Engineer: The site on the VPS9 domain of human Ras and Rab interactor 2 mixes greasy helical surfaces with acidic side chains and exposed loop backbone. How does a minibinder satisfy all three?

Target: DGSWKQLKENLQLVRQRNPQELGVFAPTPDFVDVEKIKVKFMTMQKMYSPEKKVMLLLRVCKLIYTVMENNSGRMYGADDFLPVLTYVIAQCDMLELDTEIEYMMELLDPSLLHGEGGYYLTSAYGALSLIKNFQEEQAA

Starting binder: NPNERRVQVRAFIKQDKKDPGKYTIFIAIDTPERHVGIQLKGVRPKSVQEIIELIREEALKVLPDYDINVEIIEKGGKIKAVIVRPKNKND

Computed backbone of the complex, before any changes:
């Protein structure tokens, strides 16, 4: 009831921030890439298999890493990736993604949680958590 | 140096809404070679210090040549952030 309404409000607040305010210092996907990412997340909603959902998540995350690294000439990690992912998720403005991440965390085979799939799923959970807690950080 | 991914560790903690002693701990680790995810589902640490030790222990399995410093930021009795700082023992 009130929780998804709060998430919707927080998404709008995050969307209003420029990338640097979110800690983004690496190149970000442009409008065209964000639209492609949004389509992939929408396709994910139509799937039932947590394994297929996580494969789409990996494709999104690898696209983001490619944008970051190809446009800067350097390699990045979670400290740089997480802010960019948070920005992208906010630009996609999809409440349903929270449900998708929870679904994958609950149902994904443990063997896929160890390694690369788990890394990206953890990162997506972290990005959503930052959005959900956005107003609490400002209340300090 | 510029051709090598820096070692980084991020961690997140989910406290169960209906069972406040139950946590899921998520760890994302960058090594020069790969991205590694670790999830400790449904653990029941007895203290924040034990959460720190769990995170350190799991990170050390992937990064045995590192010293792993873990800080947990609490606000209002709730865990708000987990900061993990890996440092190569040979640096």

Analyst: We can compare variants, bearing in mind that every structure and outcome here is computed, not measured. Each step modifies the reference, the best binder so far. Substituted positions are the binder's, and the residues they contact are the target's.

Engineer: Binder K14 forms a salt bridge with target E102 and rests on Y125. Verdict on K to R at position 14?

Analyst: Neutral, as predicted binding goes. Arginine keeps both contacts, so either long cation seems to serve.

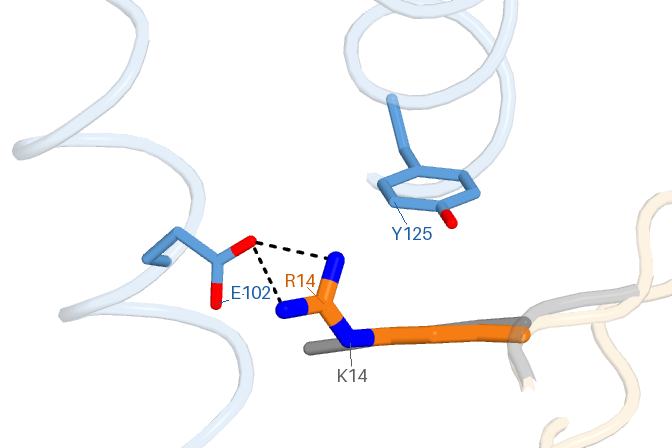
K to R at position 14, with the old side chain gray, the new one orange, and target E102 and Y125 blue. Dashes in these pictures mark polar contacts in a single prediction; the text counts only contacts that most of the models share.

Engineer: F26 lies against M105, T122 and Y125. Assess whether F to L at position 26 damages binding.

Analyst: It doesn't; predicted binding improves, and this becomes the reference. Leucine meets the same residues, so the contacts don't explain the gain.

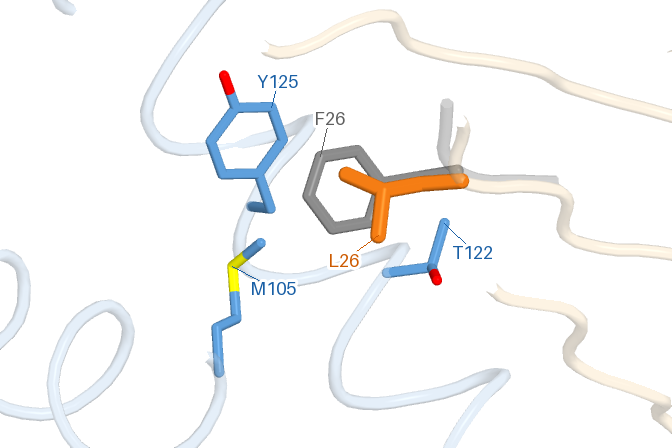
F to L at position 26, with target M105, T122 and Y125.

Engineer: R5, in a loop, pairs with E69, touches M75 and hydrogen-bonds to the Y76 backbone. Could R to F at position 5 cost some grip?

Analyst: Yes, the modelled grip loosens. Phenylalanine keeps only M75, and the missing polar bonds probably account for the loss.

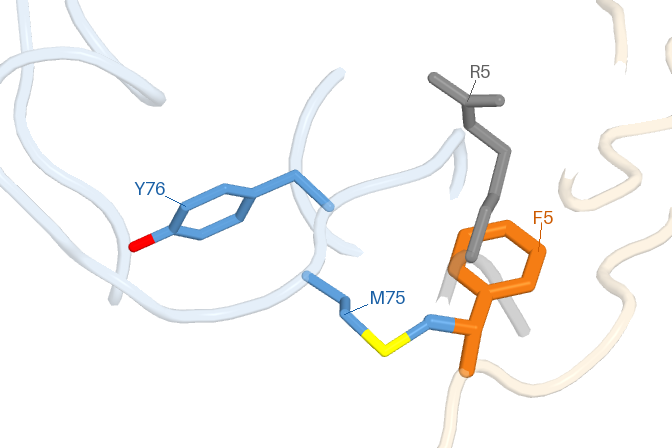
R to F at position 5, with target M75 and Y76 and the old binder overlaid on the new pose.

Engineer: H35, on the third strand, sits against Y65 and Y119. Does H to G at position 35 favour or disfavour binding?

Analyst: It disfavours predicted binding. Glycine hardly reaches Y119, and binder R5 loses its links too. The tyrosines apparently need a side chain covering them.

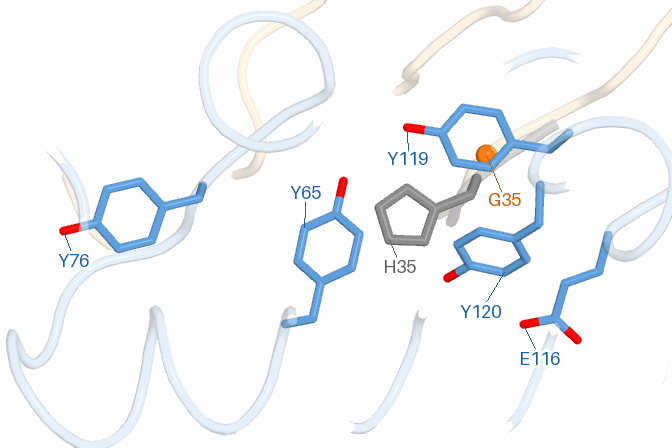
H to G at position 35, with target Y65 and Y119.

Engineer: Q8, on the first strand, touches G77 and hydrogen-bonds to the backbone of A78 and D79. Is binding diminished with Q to Y at position 8?

Analyst: Yes, diminished in the prediction. Tyrosine touches A78 and D79 without those bonds, suggesting that bulk cannot replace the amide.

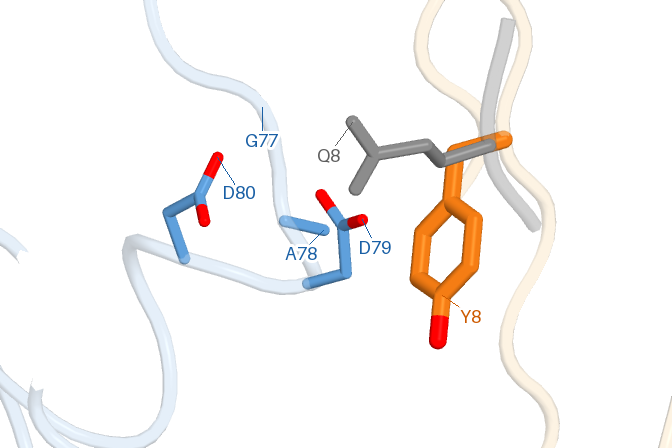
Q to Y at position 8, with target G77, A78 and D79.

Engineer: K41 hydrogen-bonds to the M105 backbone. Before I order K to E at position 41, does it hurt binding?

Analyst: No, it's predicted to be essentially neutral. Glutamate loses the bond and sits near acidic E106, so this position seems tolerant.

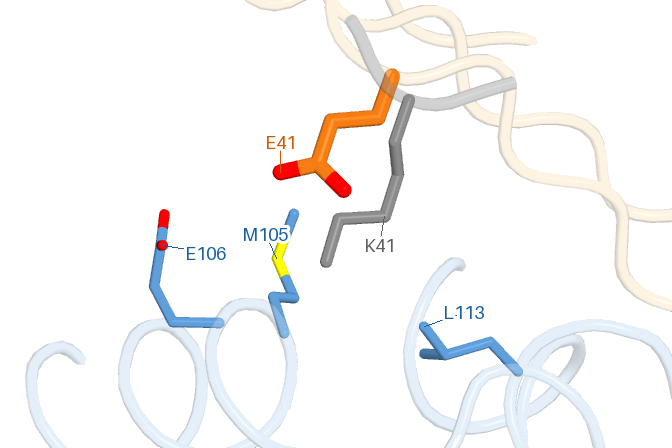
K to E at position 41, with target M105 and E106.

Engineer: E4 only grazes M75, as I13 does Y125. Verdict on E to W at position 4 with I to V at position 13?

Analyst: Detrimental, by prediction. Both new residues stay marginal to the interface, and the contacts don't explain the decline.

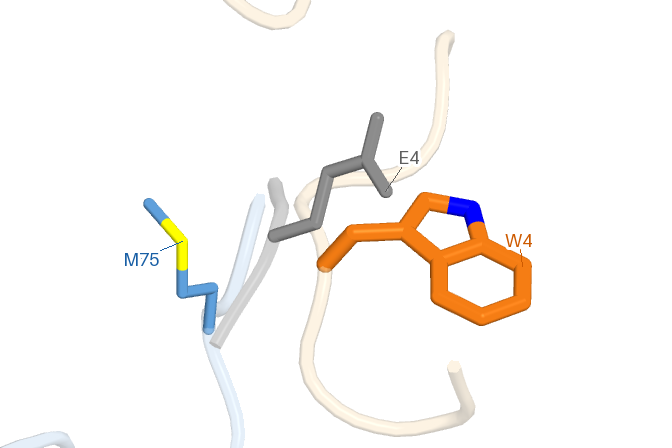
E to W at position 4, with target M75.

Engineer: N3 skims G73 and M75, while G37 bonds to G115, backbone to backbone. Assess whether N to V at position 3 with G to Q at position 37 damages binding.

Analyst: It does; predicted binding suffers badly. No reliable bound arrangement emerges. Glutamine may crowd the close backbone approach, though neither substitution is isolated.

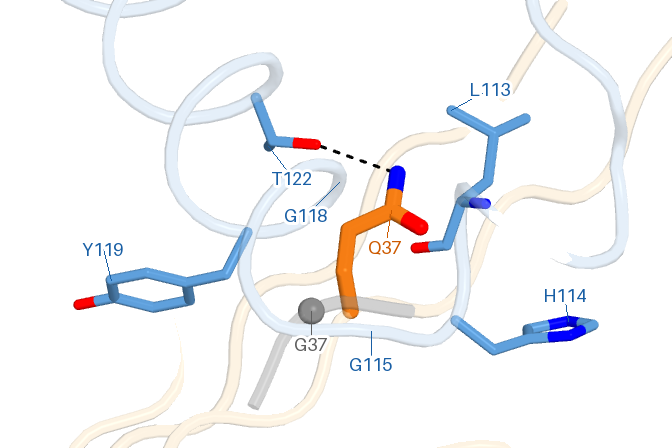
G to Q at position 37, with target G115, G118 and Y119.

Engineer: Back to H35, against Y65 and Y119. Could H to R at position 35 cost some grip?

Analyst: No, the modelled grip tightens, giving a new reference. Arginine keeps both tyrosines and takes over the E69 salt bridge and Y76 backbone bond from binder R5. Its long stem and charged tip probably suit this aromatic patch with an acid alongside.

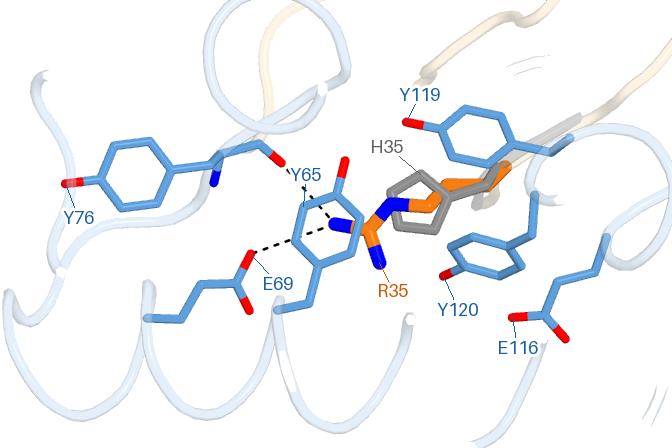
H to R at position 35, with target Y65, E69, Y76 and Y119.

Engineer: N1 has no lasting contact; R10 touches A78 and L82 and pairs with D79. Comment on whether N to G at position 1 with R to L at position 10 favours or disfavours binding.

Analyst: It does neither in the prediction, so the reference stands. Leucine keeps A78 and L82, and glycine bonds to the G73 backbone. The salt bridge may be dispensable, or its loss offset.

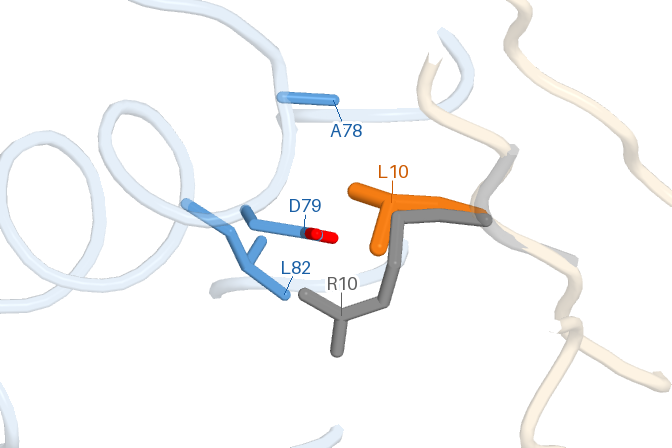
R to L at position 10, with target A78, D79 and L82.

Engineer: R35 engages Y65, Y119, E69 and Y76. Is binding diminished with R to M at position 35?

Analyst: Yes, predicted binding is diminished. Methionine lies against Y65, Y119 and Y120 but forms neither polar link. Although binder R5 reclaims those, they appear more useful coming from position 35.

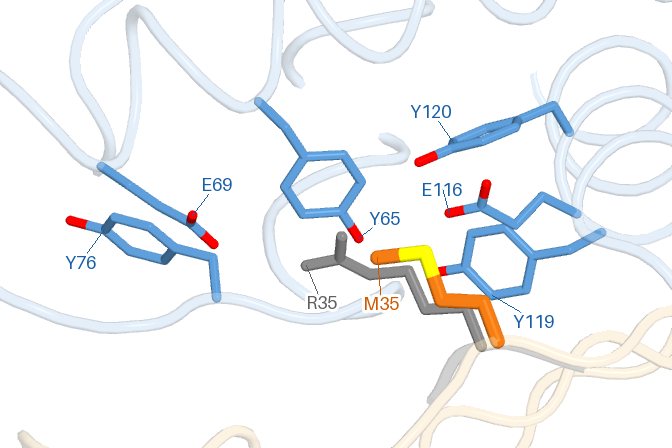
R to M at position 35, with target Y65, E69, Y119 and Y120.

Engineer: L26 nestles against M105, T122 and Y125. Before I order L to N at position 26, does it hurt binding?

Analyst: Yes, binding is expected to suffer. Asparagine retains only T122. It is close to leucine in size, so polarity is the likely problem on this greasy surface.

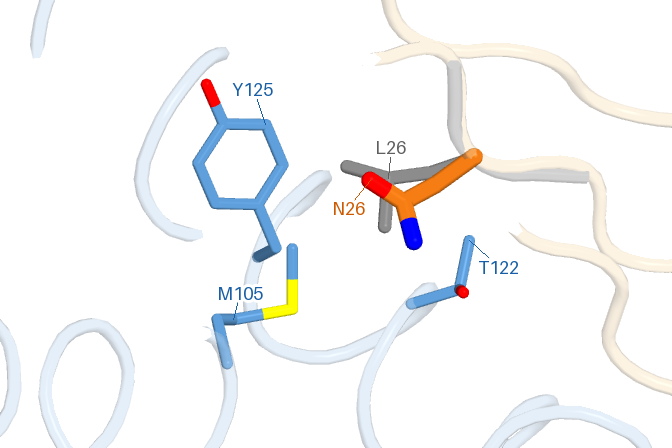
L to N at position 26, with target M105, T122 and Y125.

Engineer: R10 still contacts A78, L82 and D79; Q39 touches L113 and bonds through its backbone to H114. Verdict on R to L at position 10 with Q to I at position 39?

Analyst: Slightly beneficial in the prediction, and both enter the reference. Leucine keeps A78, while isoleucine preserves glutamine's contacts and adds G118 and L121. That extra nonpolar coverage plausibly helps, but the isoleucine is not assessed alone.

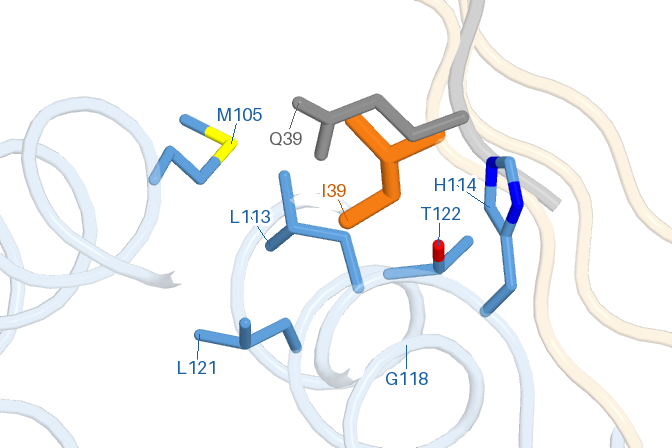
Q to I at position 39, with target L113, H114, G118 and L121.

Engineer: P2 touches R74 and shares a backbone bond with M75; G37 shares one with G115. Assess whether P to V at position 2 with G to H at position 37 damages binding.

Analyst: It does; computed binding falls sharply. Valine makes no stable contact. Histidine meets L113, H114, G115, G118 and Y119, yet binder A28, D30 and R35 each lose a contact. It may wedge the sheet away, though losing the proline could also matter.

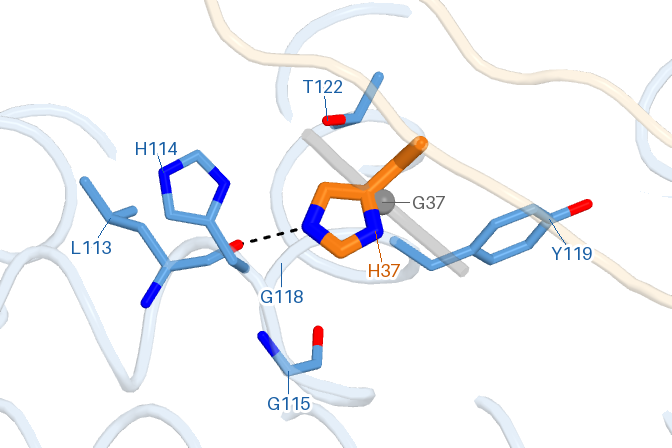
G to H at position 37, with target H114, G115, G118 and Y119.

Engineer: I29 just brushes Y119. Could I to F at position 29 cost some grip?

Analyst: No, the modelled grip stays as before. Phenylalanine is equally peripheral, probably facing away from the target.

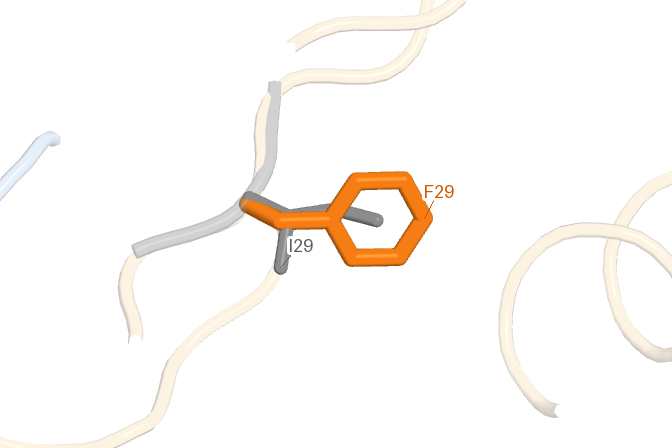
I to F at position 29, with no target residue near enough to draw.

Engineer: D30 touches G77 and hydrogen-bonds to Y119 and the A78 backbone; R35 holds E69 and the tyrosines. Does D to I at position 30 with R to N at position 35 favour or disfavour binding?

Analyst: It strongly disfavours predicted binding. Isoleucine touches A78 and Y119, and asparagine only Y119. Dismantling the polar network is the likely cause, with each substitution's share unknown.

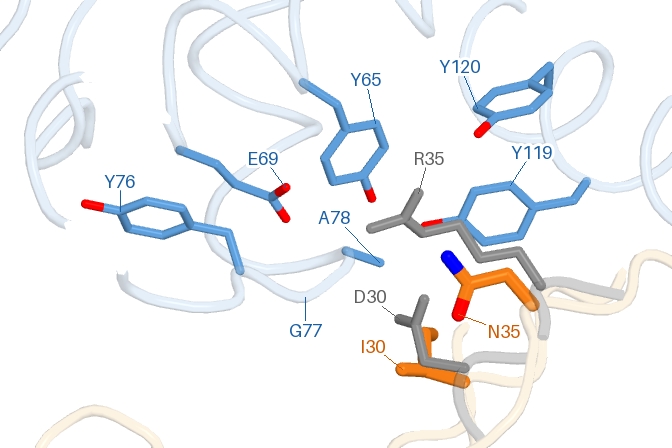
D to I at position 30 and R to N at position 35, with target E69, A78 and Y119.

Engineer: Q8 touches G77 and hydrogen-bonds to D79, backbone included; K14 contacts E102 and Y125. Is binding diminished with Q to K at position 8 plus K to M at position 14?

Analyst: Yes, diminished in the prediction. Lysine swaps the hydrogen bonds for a D79 salt bridge, and methionine keeps Y125 but loses E102. Either could be responsible.

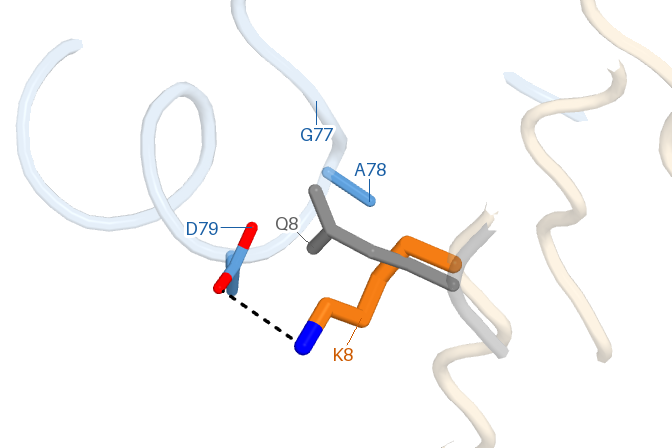
Q to K at position 8, with target G77, A78 and D79.

Engineer: N3 skims G73 and M75, and Q8 holds G77 and D79. Before I order N to L at position 3 with Q to N at position 8, does that hurt binding?

Analyst: No, it's expected to be essentially neutral, leaving the reference unchanged. Leucine stays peripheral and asparagine preserves the D79 hydrogen bonds, so a shorter amide seems sufficient.

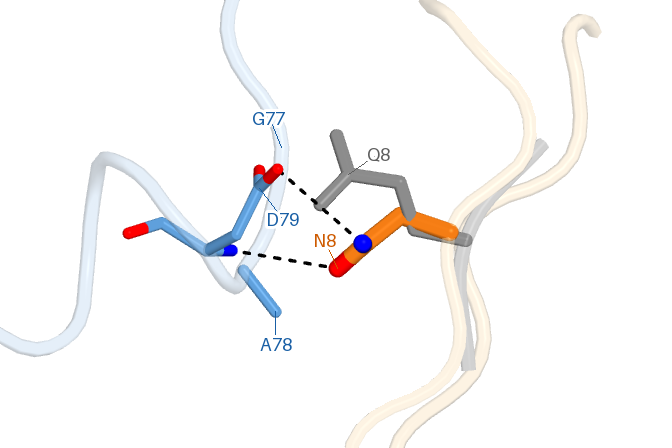
Q to N at position 8, with target G77, A78 and D79.

Engineer: R6 pairs with D79, and L26 now touches T122 and Y125. Verdict on R to P at position 6 with L to F at position 26?

Analyst: Slightly beneficial, by prediction, and both are kept. Proline settles against Y76 and G77, perhaps stiffening its own loop, while phenylalanine reaches M105 as well. Leucine ranks higher in the earlier background, so this shows no general preference for the ring.

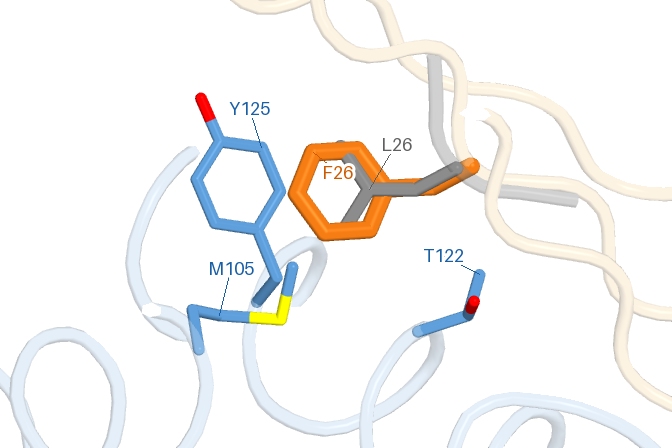
L to F at position 26, with target M105, T122 and Y125.

Engineer: Which variant ranks highest overall?

Analyst: That last one, predicted to bind far better than the start. It carries P6, L10, R35 and I39, with position 26 back at phenylalanine.

Sequence: NPNERPVQVLAFIKQDKKDPGKYTIFIAIDTPERRVGIILKGVRPKSVQEIIELIREEALKVLPDYDINVEIIEKGGKIKAVIVRPKNKND

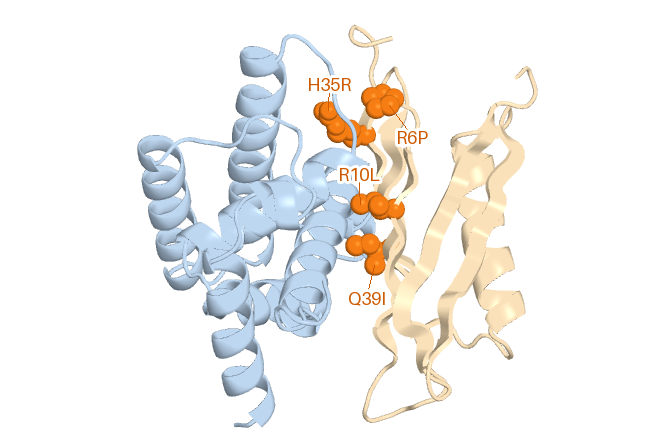
The final complex, with the target pale blue, the binder pale orange, and side chains that differ from the start as orange spheres.

Engineer: What does this target want from a binder?

Analyst: The predictions favour a sheet with a nonpolar region beside a polar one. In the first, binder F12 and a leucine or phenylalanine at 26 cover the surface around target T122 and Y125, while binder I39 meets target L113 and L121. In the second, they favour arginine at 35, spanning the target's tyrosines and E69, an amide at 8 for the target's D79 backbone, and aspartate at 30 for target A78 and Y119.

Glycine is the safest choice at binder position 37, though the evidence there, as at 30 and 39, comes from paired substitutions, and F12 is never varied. The predictions argue against a polar residue at 26, and against trading the hydrogen bonds at 5, 8, 30 or 35 for nonpolar bulk.